Reading an antibody interface with a DUF2007 protein

A phenylalanine in one of the target's loops sits cupped by hydrophobic side chains from both chains of an antibody. It belongs to a DUF2007 domain-containing protein from Myxococcota, whose neighbouring strands offer a mix of charged and nonpolar groups. The binder is an antibody Fv, the paired heavy and light variable domains.

Target sequence: MREAPLPTRAPVPACIHPQTFKYFFHRDTVTELWRRLAERYGTLKMNGAFRMMEIEGEHFFLRSVIGGNPITVIRKRSCTDAAIAELHAIFGYEGPP

Starting design: VH: QVQLQESGPGLVKPSETLSLTCTVSGFSFDDHFDHWVRQAPGKGLEWLGVIGSGGETNYNTPFTSRLTISVDTSKNQFSLKLSSVTAADTAVYYCARMDFLYITHWGQGTLVTVSS VL: EIVLTQSPDFQSVTPKEKVTITCRASQSVNTNLHWYQQKPDQSPKLLIKHANTLASGIPSRFSGSGSGTDFTLTINSLEAEDAATYYCQQLESFPLTFGQGTKLEIK

Here is the predicted structure of the unmutated complex.
């Protein structure tokens, strides 16, 4: 049994929110990841008609389609590098903030 | 911030086509959906339909034969055409943006009167 | 189609009182139920999202509760500026629908 590949990220083009990225995860880890994100950052909410989901945290929104992958992180004005570093630790993402 | 502004003729003759444009300024996000909602004088809100950023649409059942919503991404605009209008289509027409899960921004509304 | 029925249609209230408005869905909308405030001659404004979460900039005297089919909007200590019409809306399934509205006036 091999350890799952590390997550990656890509910038979201044409987004006016600075430093917005989509993070891509292995399908075997993403369901448990959302449980951990909801435990830390807030209630997972869904839009049934449009089949989308979101956690609104203090410092960022975590957004996805149903399925939970990729995760788009949109930073609020209150967001700090420390808040992103914490999120990255939960994600298992090893890149800069 | 996102701002929406409706524009178009305020008076339309019966049997003709009501045509409105909503111009969006400010933030543009991949997963947004743009709605038309109307409100007859003294009445409640009535959802007409929605268009996604990719051009997919959904229309309220009574309007499926008369309503077309379209998008012009080069102008940051989406539009409404409602054919074969009657006095019952007299209303304030709002455009609105759903920024992901729920409608977050509304235009100021424009009154359209259908009268001979 | 999911019908949203609000109660009451109209209420005249005294400042500082607690006001409760209900919205009942004809079938479950889970928590995908949102509240809007519309003051006279103005556009609607998002008040409560997902049944119980205040929208940005909304005073804490507003709160929401419920899931499934029964939802409540509460104004804990009414202020004069809260005179408006309130609408619930569901985004659980197409066609999207609004409640008929509840008009609040200040005595």
């Amino acid at each position: 049994m091999r350890e799952a590949p590390l997550p990656t990220r890509a910038p979201v083009p044409a987004c006016i929110h600075p430093q917005t990225f989509k993070y891509f995860f292995h399908r075997d880890t993403v369901t448990e990841l959302w449980r951990r994100l909801a435990e830390r950052y807030g209630t997972l909410k869904m839009n049934g008609a449009f089949r989308m989901m979101e956690i609104e945290g203090e410092h960022f929104f975590l957004r996805s389609v149903i399925g939970g992958n990729p995760i788009t992180v949109i930073r609020k004005r209150s967001c700090t590098d420390a808040a992103i570093a914490e999120l990255h630790a939960i994600f298992g993402y090893e890149g800069p903030p | 911030q996102v701002q929406l502004q409706e524009s178009g003729p305020g008076l339309v003759k019966p049997s003709e086509t009501l045509s409105l444009t909503c111009t969006v300024s400010g933030f543009s996000f991949d997963d947004h959906f743009d709605h038309w909602v109307r409100q007859a004088p003294g009445k409640g809100l009535e959802w007409l339909g929605v268009i996604g950023s990719g051009g997919e649409t959904n229309y309220n059942t009574p309007f499926t034969s008369r309503l077309t919503i379209s998008v012009d991404t080069s102008k940051n605009q989406f539009s409404l055409k409602l054919s074969s209008v009657t006095a019952a289509d007299t209303a304030v027409y709002y455009c609105a943006r759903m920024d992901f899960l729920y409608i977050t921004h509304w235009g100021q509304g424009t009154l359209v009167t259908v009268s001979s | 189609e999911i019908v949203l029925t609000q109660s009451p249609d109209f209420q005249s209230v005294t400042p500082k009182e607690k006001v409760t408005i209900t919205c009942r869905a004809s079938q479950s909308v889970n928590t995908n139920l949102h509240w809007y405030q519309q003051k006279p001659d103005q556009s609607p404004k998002l008040l409560i999202k997902h049944a119980n979460t205040l929208a940005s900039g909304i005073p804490s005297r507003f709160s929401g509760s419920g899931s499934g089919t029964d939802f409540t909007l509460t104004i804990n200590s009414l202020e004069a500026e809260d005179a408006a019409t309130y609408y619930c809306q569901q985004l659980e399934s197409f066609p999207l629908t609004f409640g008929q509205g509840t008009k609040l006036e200040i005595k």

Every structure and outcome here is computed, and none is measured. Antibody residues are labelled heavy or light and numbered sequentially along each chain, while residues without a chain label belong to the target. Each trial mutates the template, meaning the best design so far, and is compared with it.

Trial 1. Is light T53E affinity-enhancing, affinity-reducing or affinity-neutral? Prediction: affinity-enhancing. In CDR-L2, the threonine's hydrogen bond to target Lys45 becomes a salt bridge from glutamate. The new charge lies close to the similarly negative Glu56, and heavy Asp99 loses its salt bridge with Arg63, but pairing with the lysine apparently outweighs both costs. This variant becomes the template.

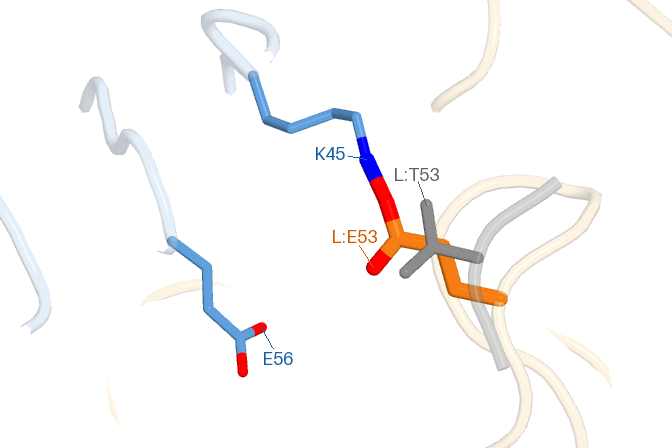
Light T53E, with the old side chain in gray, the new one in orange, and target Lys45 and Glu56 in blue. Only one of the repeated predictions is pictured each time, with dashes for its possible hydrogen bonds; the text goes by what most predictions agree on, which may be fewer bonds.

Trial 2. Does heavy F29L + light L91I improve, impair or maintain binding? Prediction: it likely improves binding. In CDR-H1, the smaller leucine keeps the phenylalanine's contact with target Ile74 but gives up His17. In CDR-L3, a backbone hydrogen bond moves from Ala49 to Asn47. Heavy Asp30 also gains a salt bridge with Lys22. Neither mutation can be credited alone, and both join the template.

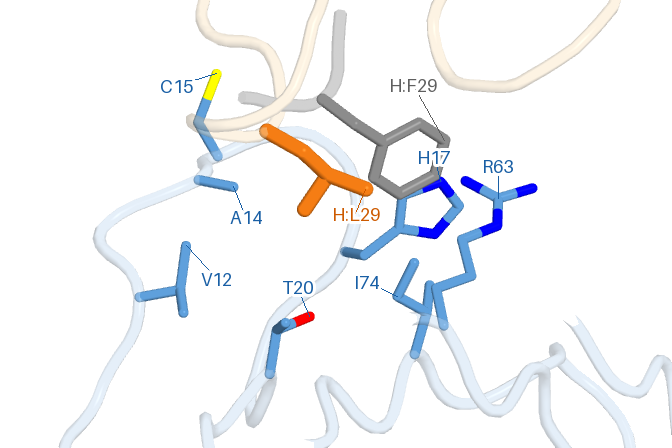
Heavy F29L among target residues including His17, Arg63 and Ile74.

Trial 3. Could light E53W cost the binder some of its grip? Prediction: yes, the grip loosens sharply. Tryptophan lies against target Lys45 and Glu56, removing the close approach of like charges but also the salt bridge. This CDR-L2 position seems to benefit more from a charged partner for the lysine than from a broad ring. The template keeps its glutamate.

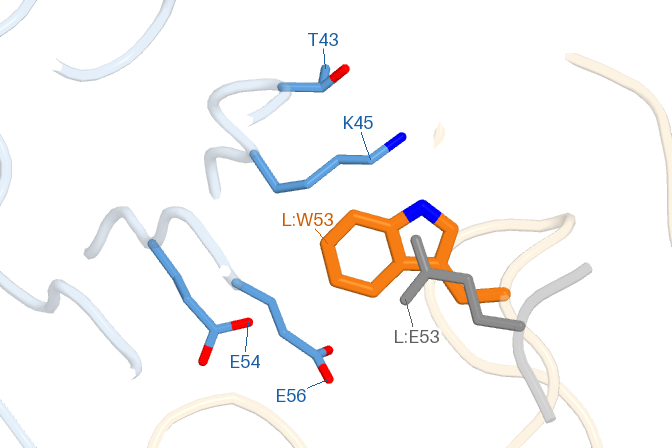
Light E53W beside target Thr43, Lys45, Glu54 and Glu56.

Trial 4. After heavy L101H, does the binder attach better than before? Prediction: no, it attaches less well. This CDR-H3 leucine nestles against target Asn47, Phe50 and Met52. Histidine keeps Asn47 and hydrogen-bonds to Glu54, but leaves both hydrophobic partners. The polar bond is probably poor compensation for that nonpolar contact, and leucine stays.

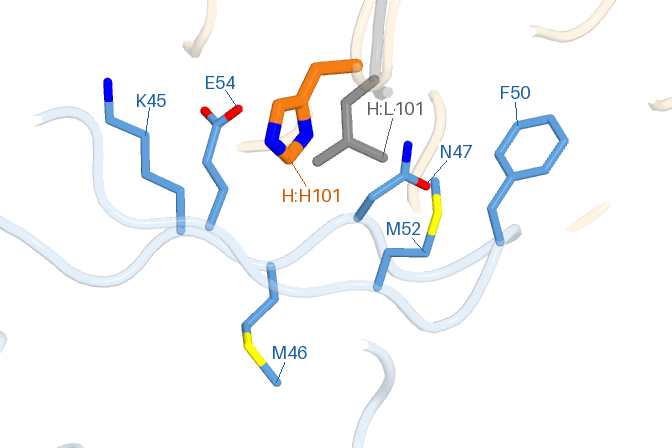
Heavy L101H with target residues including Asn47, Phe50, Met52 and Glu54.

Trial 5. Does heavy F33V count as enhancing, reducing or neutral for affinity? Prediction: strongly affinity-reducing. The CDR-H1 phenylalanine spans target Phe50 and Met52, whereas valine reaches only Phe50. Other residues in the same loop lose their contacts with Ala14, Ile74 and Lys22, suggesting that a large ring here helps seat all of CDR-H1. The template is unchanged.

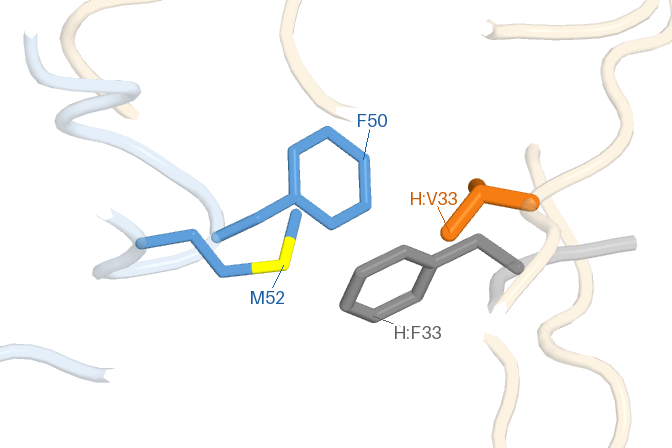
Heavy F33V next to target Phe50 and Met52.

Trial 6. Is light H50Y likely to improve, impair or maintain binding? Prediction: it likely improves binding. Both rings rest against target Lys45 from CDR-L2, but the longer tyrosine also hydrogen-bonds to Glu54. Across the interface, heavy Asp31 gains a salt bridge with Lys22 and a backbone hydrogen bond with Arg63, so the benefit may be partly indirect. Tyrosine enters the template.

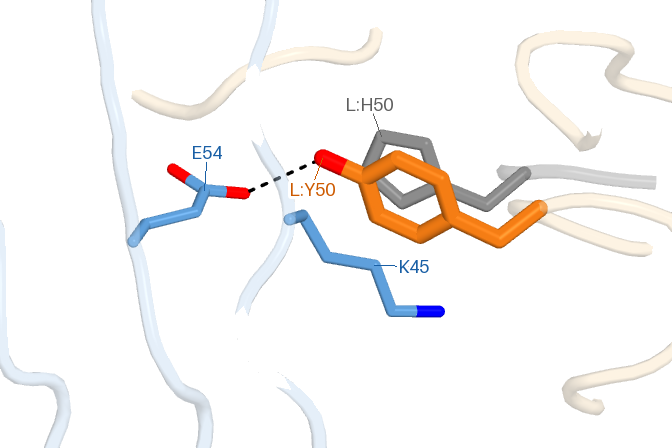
Light H50Y alongside target Lys45 and Glu54.

Trial 7. Could heavy D31Q + light I91Q weaken the binder's hold? Prediction: yes, the hold loosens greatly. In CDR-H1, glutamine preserves the backbone hydrogen bond with target Arg63 but, being neutral, cannot form the salt bridge with Lys22. In CDR-L3, the backbone hydrogen bond returns from Asn47 to Ala49. The lost charge pair is a plausible cause, though the effects of these mutations cannot be separated. Neither is kept.

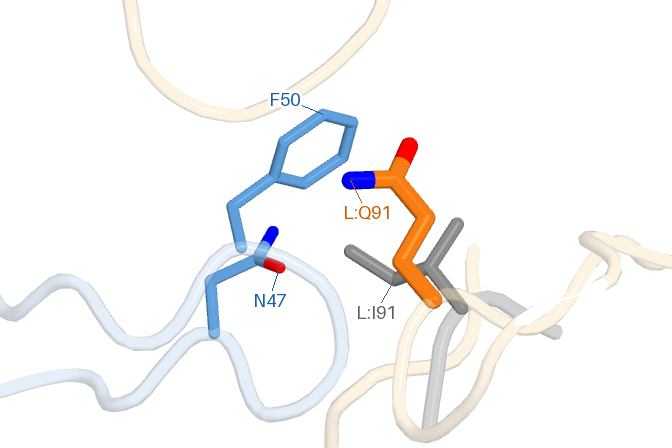
Light I91Q near target Asn47 and Phe50.

Trial 8. With heavy D30G, does the antibody attach more firmly? Prediction: no, it attaches less well. The CDR-H1 aspartate touches target Val12 and forms a salt bridge with Lys22. Glycine does neither, merely grazing Cys15 and Arg63, and neighbouring heavy Leu29 loses Arg63 and Ile74. The missing charge and a more flexible backbone may both contribute. Aspartate stays.

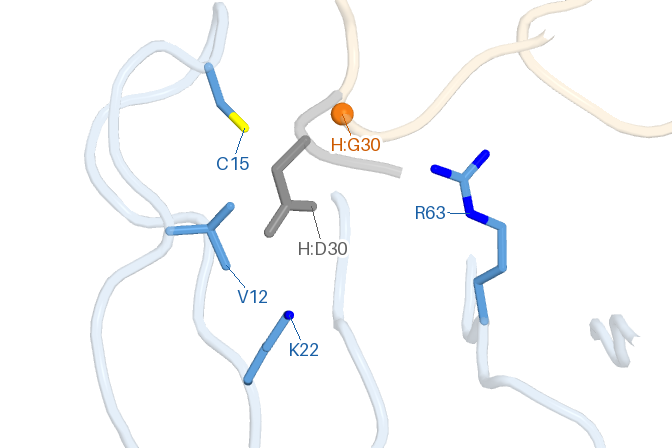
Heavy D30G with target Val12, Cys15, Lys22 and Arg63.

Trial 9. Is heavy G26F + light L96F enhancing, reducing or neutral for affinity? Prediction: affinity-reducing. The new CDR-H1 ring leans on target Ile16, which glycine hardly reaches, and the CDR-L3 ring adds Ala49 to the leucine's contact with Phe50. However, heavy Val2 loses Ile16 and heavy His35 loses Phe50. The added bulk may displace existing partners, though neither mutation can be blamed alone. Both are dropped.

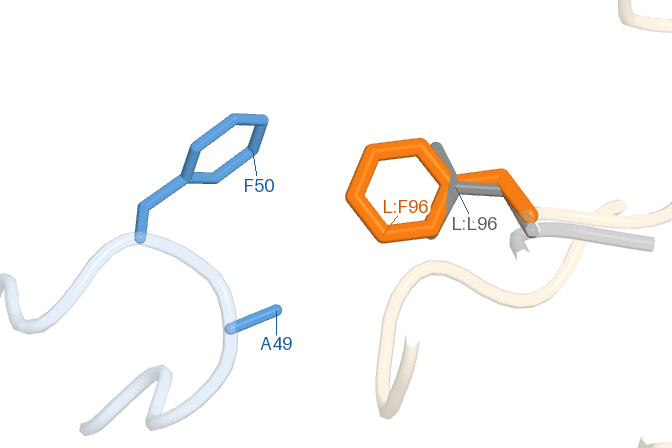
Light L96F beside target Ala49 and Phe50.

Trial 10. Should we expect light Y50Q to improve, impair or maintain binding? Prediction: it likely impairs binding severely. Glutamine only brushes target Lys45 and does not reproduce the tyrosine's hydrogen bond to Glu54. Heavy Asp31 also loses its salt bridge with Lys22. A polar group alone seems insufficient in this part of CDR-L2, where a ring gives the lysine a flat surface to lie along. Tyrosine remains.

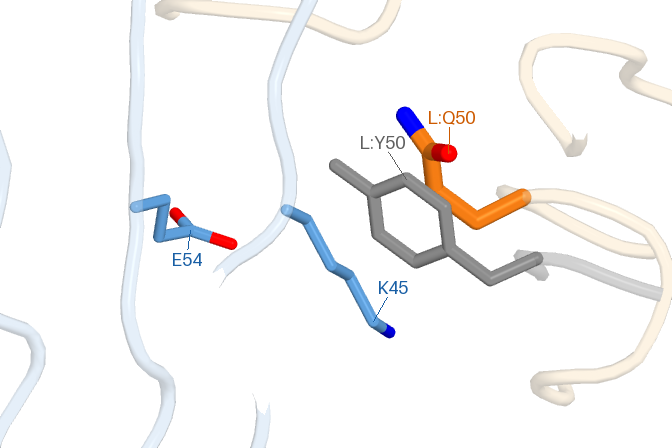
Light Y50Q near target Lys45 and Glu54.

Trial 11. Could heavy D99E cost the antibody any grip? Prediction: no, the grip stays about as before. Either acid in this CDR-H3 position makes a backbone hydrogen bond with target Arg63, which may explain why a longer side chain of the same charge matters little. Heavy Leu101 loses its contact with Asn47 without evident cost. The template keeps aspartate.

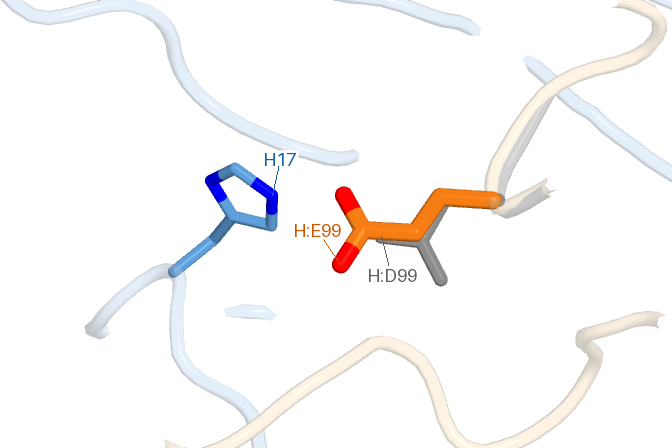
Heavy D99E shown with target His17.

Trial 12. After heavy L101F + light K49Q, does the binder attach better? Prediction: no, it attaches far less well. In the template, the CDR-H3 leucine fits against target Asn47, Phe50, Met52 and Glu54, while the light framework lysine forms a salt bridge with Glu56. The variant cannot be placed reliably on the target, so its contacts are unknown. Crowding by the ring and loss of the charge are both possible causes. Neither mutation is carried forward.

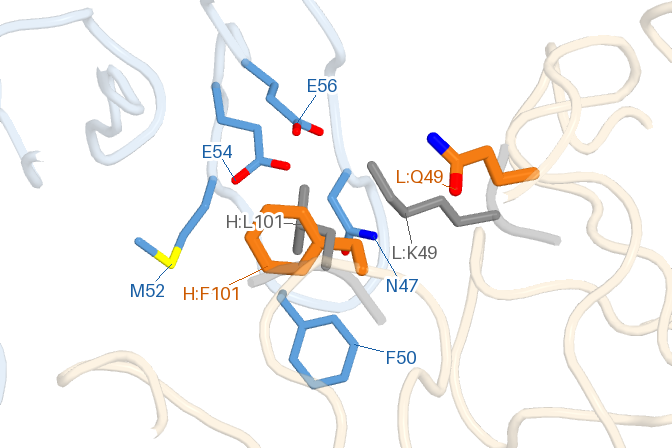
Heavy L101F + light K49Q with target Asn47, Phe50, Met52, Glu54 and Glu56.

Trial 13. Where does heavy S28M fall: affinity-enhancing, affinity-reducing or affinity-neutral? Prediction: affinity-neutral. The CDR-H1 serine skims target Ala14, Cys15 and Ile16, and methionine makes similarly faint contact with Cys15 and Ile16. The longer side chain apparently finds little to settle against, and serine stays.

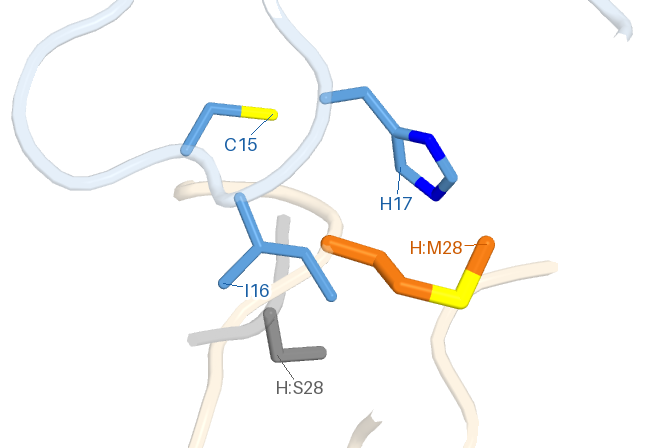
Heavy S28M near target Cys15, Ile16 and His17.

Trial 14. Would light T31D + light Y50H improve, impair or maintain binding? Prediction: it likely impairs binding greatly. In CDR-L1, aspartate forms a salt bridge with target Lys45 where threonine has no steady contact. In CDR-L2, histidine still meets Lys45 but lacks the bond to Glu54. The antibody shifts on the target, and heavy Asp30 loses its salt bridge with Lys22. Trial 6 suggests that removing tyrosine explains part of the decline, while the aspartate's own effect is unknown. The template stands.

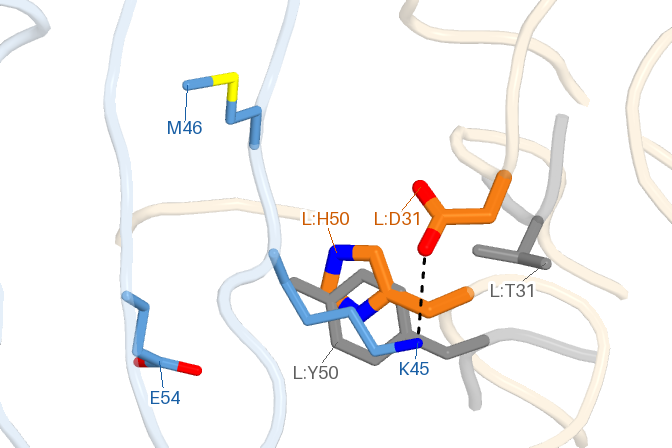
Light T31D + light Y50H around target Lys45, Met46 and Glu54.

Trial 15. Might heavy Y102F loosen the binder's grip? Prediction: yes, the grip loosens sharply. This CDR-H3 tyrosine only grazes target Glu54, Glu56 and Phe61, and phenylalanine is similarly peripheral, near Glu54 and Arg63. These direct contacts do not explain so large an effect from removing a hydroxyl. Changes elsewhere, including loss of the salt bridge between heavy Asp31 and Lys22, hint at an indirect role. Tyrosine is retained.

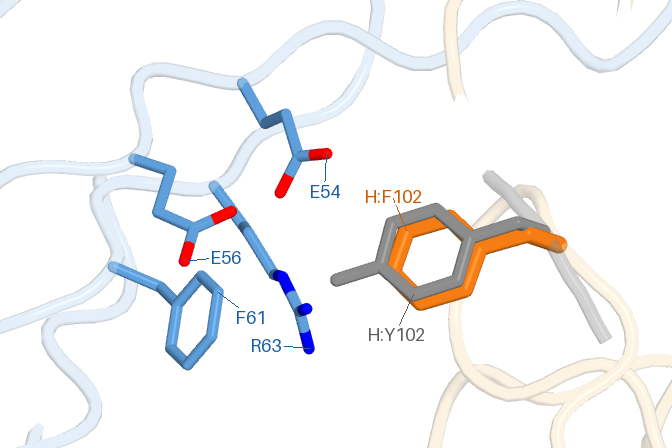
Heavy Y102F with target Glu54, Glu56, Phe61 and Arg63.

Trial 16. Does heavy F100H make the binder attach better than before? Prediction: no, it attaches about as before. The CDR-H3 phenylalanine lies against target Phe61 and Arg63. Histidine keeps the Phe61 contact and hydrogen-bonds to Glu54 and Arg63, but light Tyr50 loses its own bond to Glu54, and heavy Leu101 no longer presses against that residue. Gains and losses appear to cancel, and the template keeps phenylalanine.

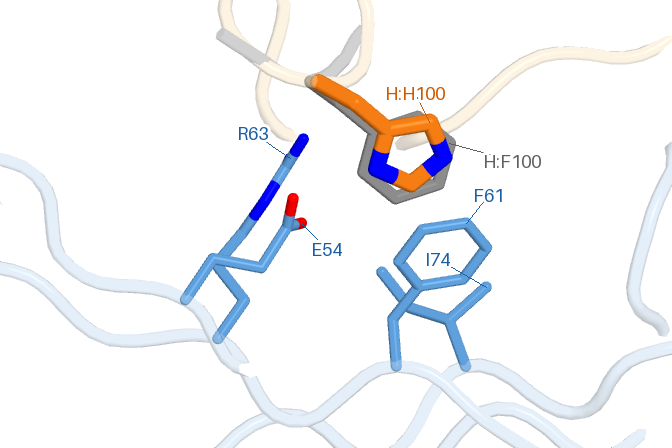
Heavy F100H among target Glu54, Phe61, Arg63 and Ile74.

Trial 17. Is heavy F33W enhancing, reducing or neutral for affinity? Prediction: affinity-neutral. In CDR-H1, tryptophan retains the contact with target Phe50 and gives up Met52. Valine loses that same contact in trial 5 and fares far worse, so aromatic bulk probably matters more here than touching the methionine. Phenylalanine stays.

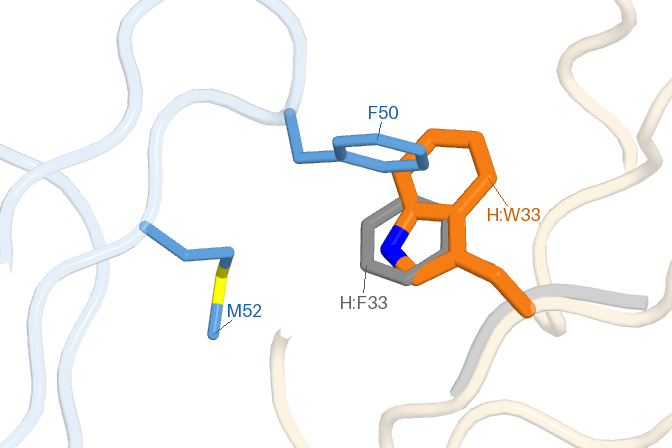
Heavy F33W next to target Phe50 and Met52.

The best design overall is the template established in trial 6, carrying heavy F29L + light H50Y + light T53E + light L91I. It is predicted to bind far better than the starting design, and its interface is modelled with confidence.

Final design: VH: QVQLQESGPGLVKPSETLSLTCTVSGFSLDDHFDHWVRQAPGKGLEWLGVIGSGGETNYNTPFTSRLTISVDTSKNQFSLKLSSVTAADTAVYYCARMDFLYITHWGQGTLVTVSS VL: EIVLTQSPDFQSVTPKEKVTITCRASQSVNTNLHWYQQKPDQSPKLLIKYANELASGIPSRFSGSGSGTDFTLTINSLEAEDAATYYCQQIESFPLTFGQGTKLEIK

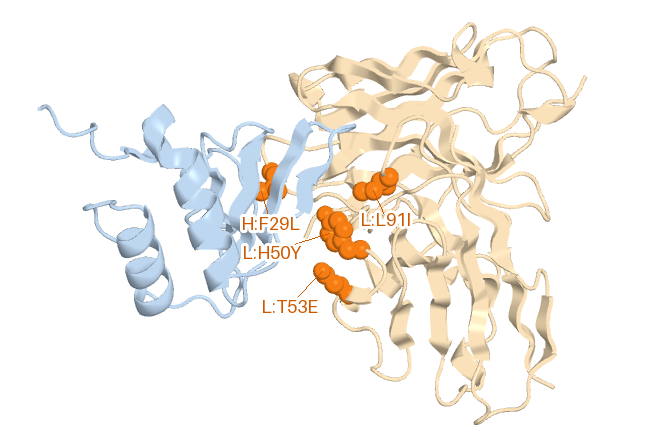
The whole final complex, with the target in pale blue, the binder in pale orange and the side chains that differ from the start as orange spheres.

So what does this target want from a binder? The predictions favor a hydrophobic cradle around target Phe50, built from heavy Phe33, heavy His35, heavy Met98, heavy Leu101, light Phe94 and light Leu96. Heavy position 33 does best with a large aromatic side chain, and heavy position 101 prefers leucine to histidine. Further along the site, heavy Leu29 meets Ile74 and light Ile91 makes a backbone hydrogen bond with Asn47, though their benefit is seen only as a pair.

Around that core, the predictions favor complementary charges: heavy Asp30 and heavy Asp31 facing target Lys22, light Glu53 facing Lys45, and light Lys49 facing Glu56. The evidence is most direct for heavy Asp30 and light Glu53, each of which is mutated alone. Tyrosine is preferred at light position 50, where it reaches both Lys45 and Glu54, and at heavy position 102, for less obvious reasons. Heavy positions 28, 99 and 100 tolerate methionine, glutamate and histidine respectively, without a predicted gain.

The computed outcomes argue against removing the acids that face the target's lysines, replacing either of those tyrosines, or putting a small side chain at heavy position 33. They also advise caution with extra bulk where contacts already exist, since a new contact can come at the expense of others across the interface.